Substitutions in a nanobody against Hfq

The target is the bacterial RNA-binding protein Hfq: MDEEKKIVILMTSGPRTPWRCASPFYIAALMAANDAEVEVFFNMDGTNLIRKGIAEKICPTGEGNCFPQNGQKPKTVYDFMRDAKLAGVRFYSCRQAVDSLGLSEEELIPELDGVVPASEFAIRAMEADKLIVF

The starting nanobody, numbered sequentially along its chain, is: QVQLQESGGGLVQAGGSLRLSCAASGYISSIFATGWYRQAPGKEREFVAAIGRYGKAMYADSVKGRFTISRDNAKNTVYLQMNSLKPEDTAVYYCAAKDILLLGQWAYWGQGTQVTVSS

Every structure and binding effect described here is computed rather than measured.

Is G52A, in the binder's CDR2 loop, a neutral change as far as binding goes?

Result: No, it is predicted to be highly detrimental. G52 only grazes the target's L86, and the alanine variant cannot be placed on Hfq with confidence. Glycine may be needed for its small size or its backbone flexibility. The starting design remains the baseline, the best design so far.

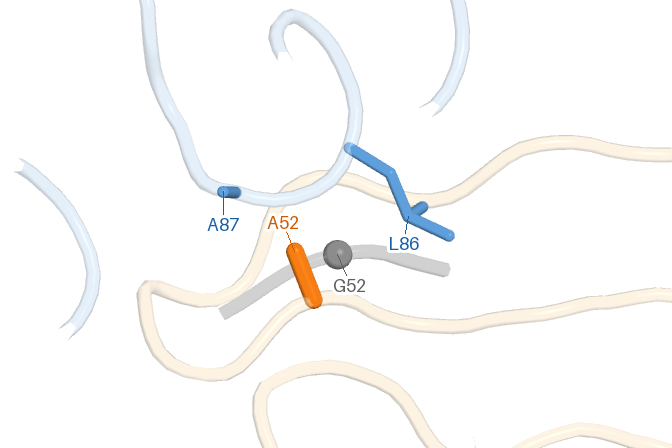
G52A beside target L86 and A87, with the old side chain in gray, the new one in orange and target residues in blue. The close-ups each come from a single predicted structure, whose polar contacts are dashed; only those that persist from model to model count as bonds in the text.

Is F32M, in CDR1, likely to make the binder stickier toward the target?

Result: No, it is predicted to be less sticky, so F32 stays. Its ring rests against D83, L86 and A87 on a target helix. Methionine is also hydrophobic, but the variant has no reliable pose, and a flexible chain may be a poor stand-in for a broad, rigid ring.

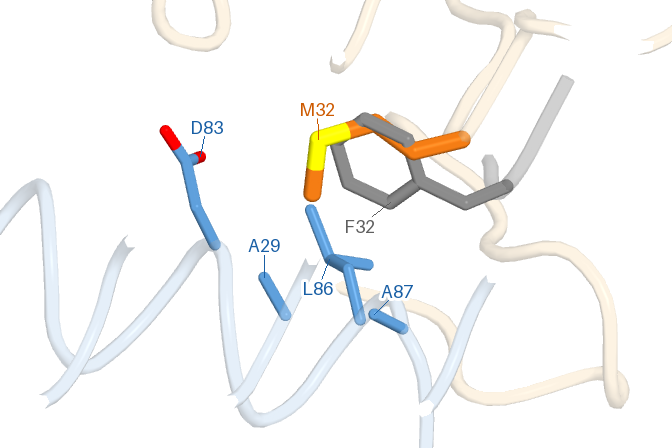
F32M with target A29, D83, L86 and A87.

True or false: K98E, in CDR3, makes the nanobody a weaker binder.

Result: True, predicted binding becomes far weaker, and the substitution is dropped. K98 forms a salt bridge with the target's D83. The variant's position is uncertain, but in the old pose glutamate would set one negative charge against another.

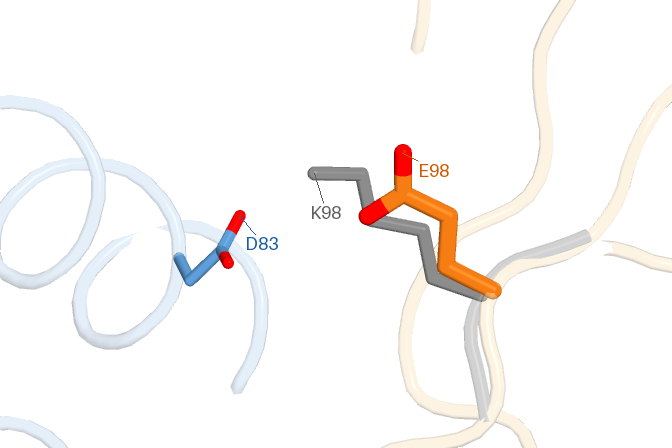
K98E laid onto the earlier design's pose, beside target D83.

Does the R53H variant, altered in CDR2, lose affinity for the target?

Result: No, it gains predicted affinity. R53 hydrogen bonds to the backbone of target A33 and shares a backbone-to-backbone hydrogen bond with L86, whereas H53 only brushes L86. Elsewhere, the binder's Y54 trades packing on target G88 for a hydrogen bond to D35. The binder's I100 leaves target A33 and gains both packing and a backbone hydrogen bond with Y26. The benefit may come from this wider resettling, since histidine itself touches so little. R53H joins the baseline.

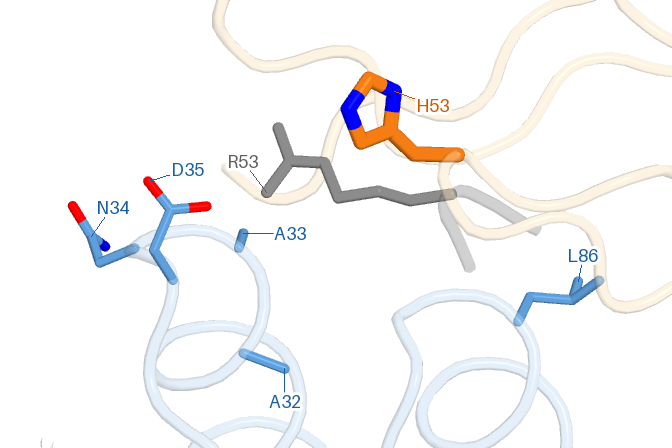
R53H with target A32, A33, N34, D35 and L86.

Could G104R, in CDR3, give the binder a tighter hold on the target?

Result: No, the modelled hold is far looser, and G104 is retained. The glycine lightly touches the target's K75 and D83. Arginine could in principle pair with D83, but no dependable pose emerges. Its bulk, or its positive charge near K75, may be the obstacle.

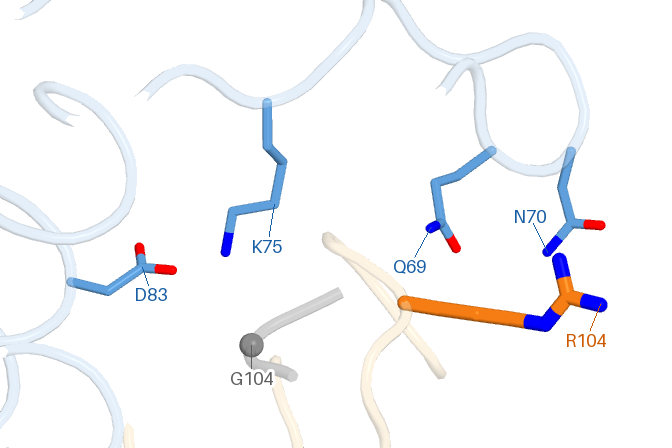
G104R laid onto the earlier design's pose, with target Q69, N70, K75 and D83.

Should M58A, in CDR2, be avoided?

Result: Yes, computed binding drops sharply. M58 lies against the target's R82 and L86, a helical turn apart. The variant's contacts are uncertain, but alanine's lone methyl group probably cannot cover that stretch. The baseline keeps methionine.

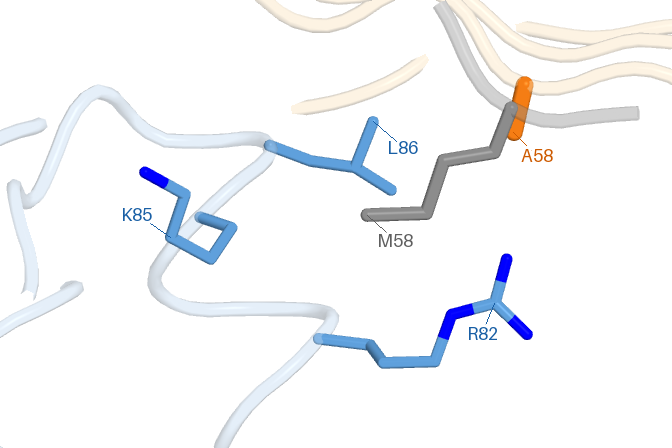
M58A with target R82, K85 and L86.

Is G52N a neutral change for binding?

Result: No, it is predicted to do great harm and is set aside. The glycine's light touch on target L86 gives way to a complex that cannot be modelled confidently. With both a small nonpolar side chain and a polar one faring badly, the likely requirement is the space or backbone shape that glycine allows.

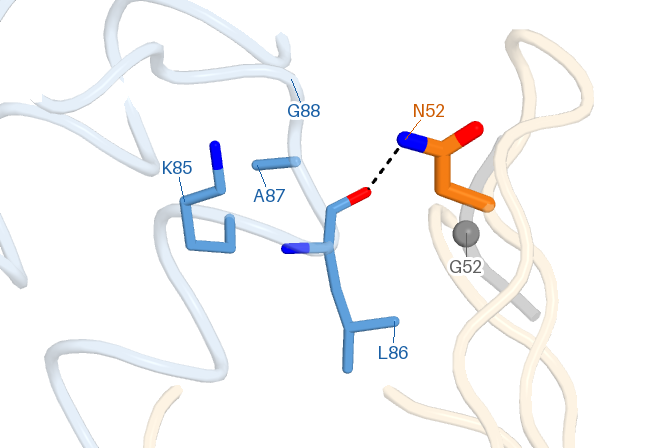
G52N with target K85, L86, A87 and G88.

Is I100F, in CDR3, likely to make the binder stickier?

Result: No, it is expected to be far less sticky, so I100 stays. The isoleucine nestles against the target's Y26, A29 and L30 and makes a backbone hydrogen bond to Y26. Phenylalanine suits such a hydrophobic patch chemically, yet gives no trustworthy pose, which suggests that the patch is selective about shape.

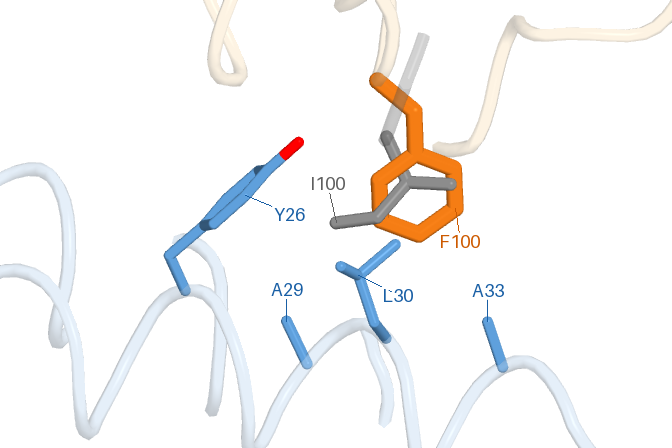
I100F with target Y26, A29, L30 and A33.

True or false: F32V weakens binding to the target.

Result: True, and the predicted loss is large. The baseline keeps F32 and its packing on target D83, L86 and A87. The valine variant has no clear placement, but its short, branched side chain presumably cannot reproduce the ring's flat contact surface.

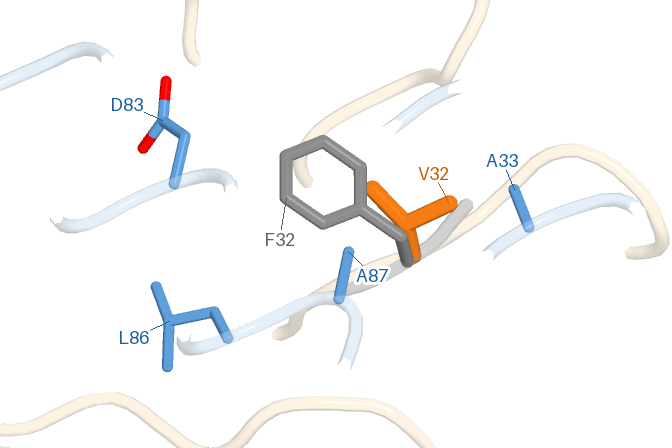
F32V laid onto the earlier design's pose, with target A33, D83, L86 and A87.

Does the K98H variant lose affinity for the target?

Result: Yes, much of its predicted affinity is lost, and K98 stays. In this baseline, the lysine packs against target D83 and forms a salt bridge with it, despite the nearby positive charge of target K75. Histidine is shorter and mostly uncharged at neutral pH, so it probably cannot sustain that pairing, though its pose is too uncertain to tell.

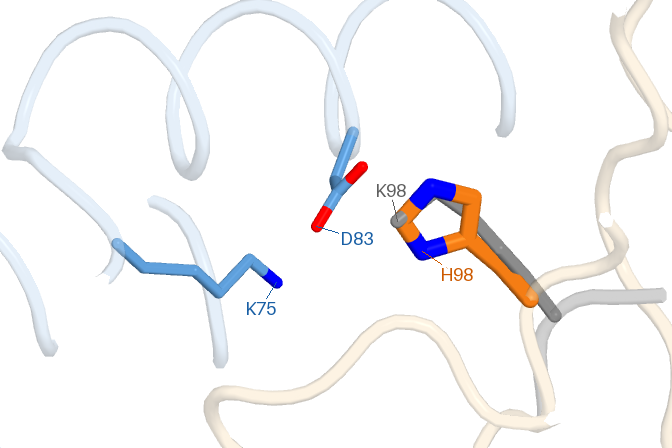
K98H with target K75 and D83.

Could I100V tighten the binder's hold?

Result: No, the computed hold is much looser, leaving the baseline unchanged. Valine is only one carbon smaller than the isoleucine that meets target Y26, A29 and L30, yet the variant finds no convincing position. Together with I100F, this points to a close fit that neither the larger nor the smaller side chain matches.

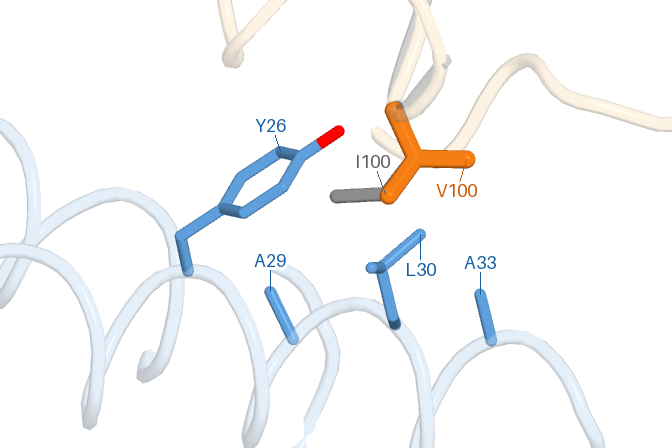
I100V with target Y26, A29, L30 and A33.

Should Y54K, in CDR2, be avoided?

Result: No, it boosts predicted binding. Y54 hydrogen bonds to the target's D35, while K54 instead bonds to the backbone of target A32 and A36, where a helix gives way to a loop. Backbone carbonyl oxygens are often exposed at the end of a helix, which may explain why a flexible, positively charged donor suits this spot. The baseline is now R53H+Y54K.

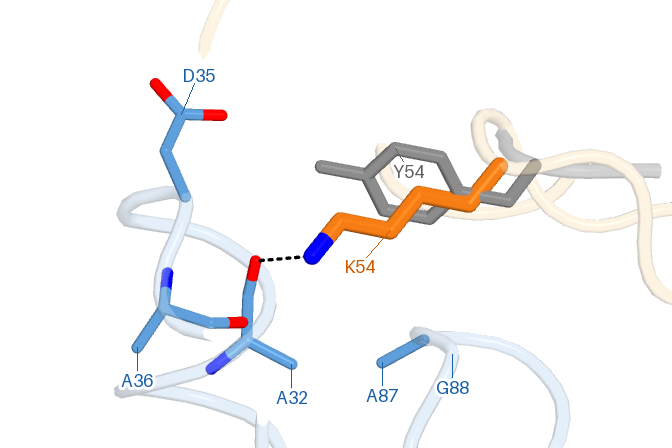
Y54K with target A32, D35, A36, A87 and G88.

Is K98T neutral as far as binding goes?

Result: No, it is strongly detrimental in the prediction and is not kept. K98 now packs against target L86 as well as D83, with its salt bridge intact. The threonine variant cannot be positioned reliably, and it probably suffers from having neither lysine's charge nor its reach.

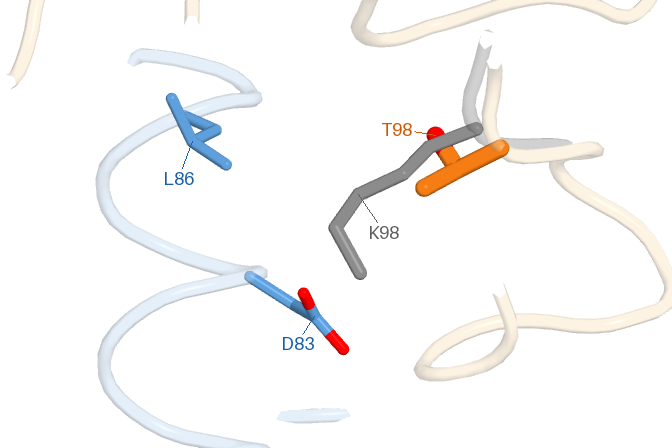
K98T with target D83 and L86.

Is A50F, in CDR2, likely to make the binder stickier toward Hfq?

Result: No, predicted binding is about the same. Both alanine and phenylalanine pack against target L86. In the variant, the binder's F47 gains contact with target R82, and its W106 meets target Q72 and hydrogen bonds to the backbone of K73. However, the hydrogen bonds from binder K54 to target A36 and from binder I100 to target Y26 disappear. Gains and losses may cancel in this step, and the baseline keeps A50.

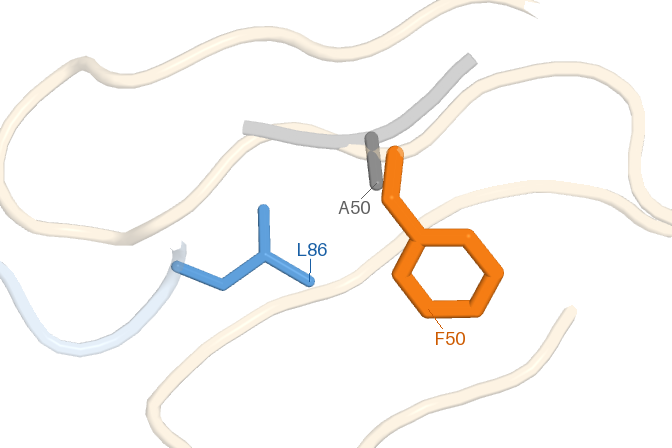
A50F beside target L86.

True or false: K98R makes the nanobody a weaker binder.

Result: True, it is modelled as far weaker, so lysine stays. Arginine preserves the salt bridge to target D83, but lacks lysine's packing on D83 and L86 and sits near the positive charge of target K75. Binder G104 gains a backbone hydrogen bond to K75, while binder I100 loses its bond to target Y26. These shifts do not fully explain so large a drop, but they suggest that fit matters here alongside charge.

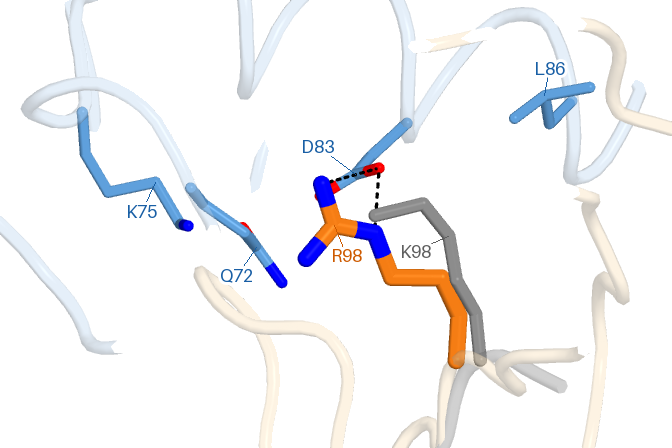
K98R with target Q72, K75, D83 and L86.

Does F32V cost affinity when made on the R53H+Y54K baseline?

Result: Yes, predicted affinity falls steeply, and F32 is retained. The ring still covers target D83, L86 and A87, and valine again leaves the pose unresolved. The lysine at binder position 54 apparently does nothing to make that ring dispensable.

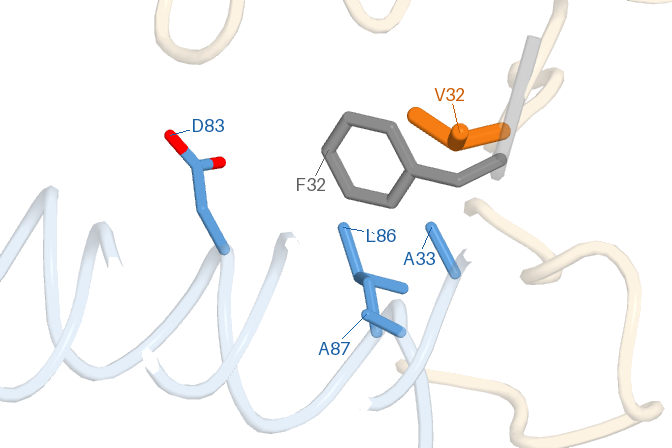
F32V with target A33, D83, L86 and A87.

Could K56Y, in CDR2, give the binder a tighter hold on the target?

Result: Yes, the predicted hold is tighter. K56 packs against the target's K85 and L86, which puts two positive charges close together. Tyrosine keeps both contacts without the charge, so relief of repulsion is a plausible reason for the gain, even though binder M58 loses a contact with K85. K56Y is carried into the baseline.

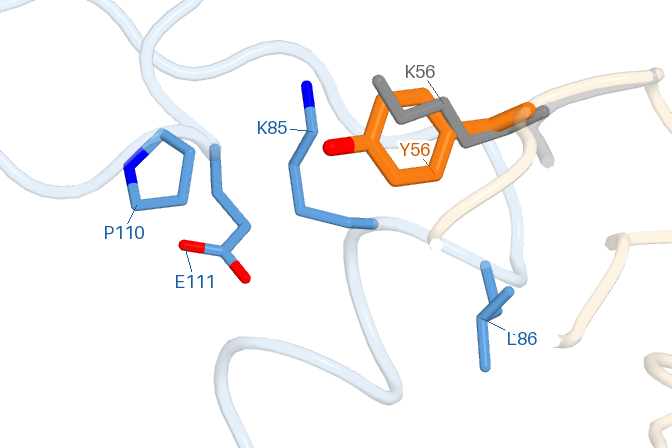
K56Y with target K85, L86, P110 and E111.

Should Y56E be avoided?

Result: Yes, computed binding drops, and Y56 stays. Glutamate still packs against target K85 and forms salt bridges with K85 and R90, but it gives up L86 and approaches the target's negatively charged D113. Binder M58 regains its contact with K85, while binder K54 loses its packing on target G88. The new salt bridges seem not to repay the lost packing and the added repulsion.

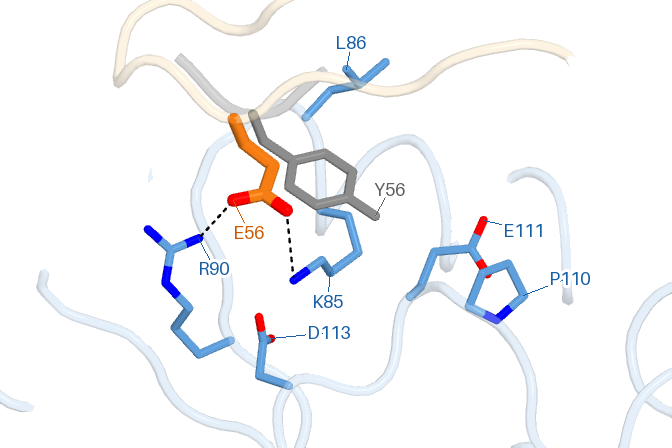
Y56E with target K85, L86, R90, P110, E111 and D113.

The best design in the series is R53H+Y54K+K56Y, which has a confidently modelled interface and is predicted to bind far better than the start. Its sequence is: QVQLQESGGGLVQAGGSLRLSCAASGYISSIFATGWYRQAPGKEREFVAAIGHKGYAMYADSVKGRFTISRDNAKNTVYLQMNSLKPEDTAVYYCAAKDILLLGQWAYWGQGTQVTVSS

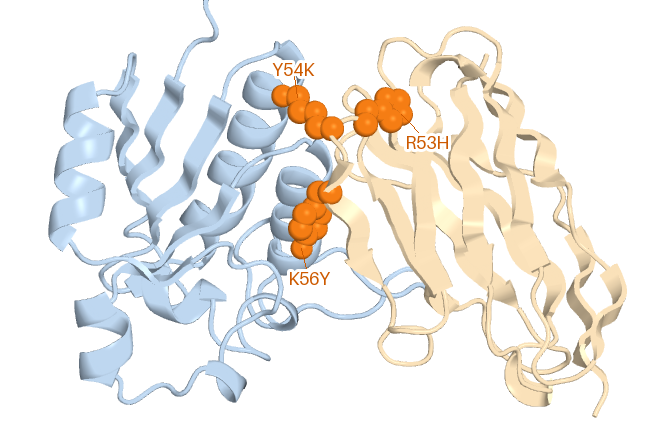
The whole final complex, with the target in pale blue, the binder in pale orange and the side chains of R53H+Y54K+K56Y as orange spheres.

The predictions favor a binder that wraps the Hfq helix running through R82, D83, K85, L86 and A87. Target L86 is the hub, touched by the binder's F32, A33, A50, Y56, M58 and K98. On the binder, this calls for phenylalanine's ring at 32, a long hydrophobic chain such as methionine at 58, and lysine at 98 to combine packing with a salt bridge to D83. At 56, an uncharged aromatic side chain does better than either lysine or glutamate.

On the target's Y26, A29 and L30 patch, the predictions favor the binder's isoleucine at 100, with its L103 also resting on Y26. They prefer lysine at binder position 54, where it hydrogen bonds to the backbone of target A32, and histidine over arginine at 53, perhaps for indirect reasons.

The changes to avoid, on this computed evidence, are adding side chains at the binder's G52 or G104, trimming F32 or M58, resizing I100, and replacing K98, even with arginine. Extra bulk at A50 is tolerated but brings no predicted gain.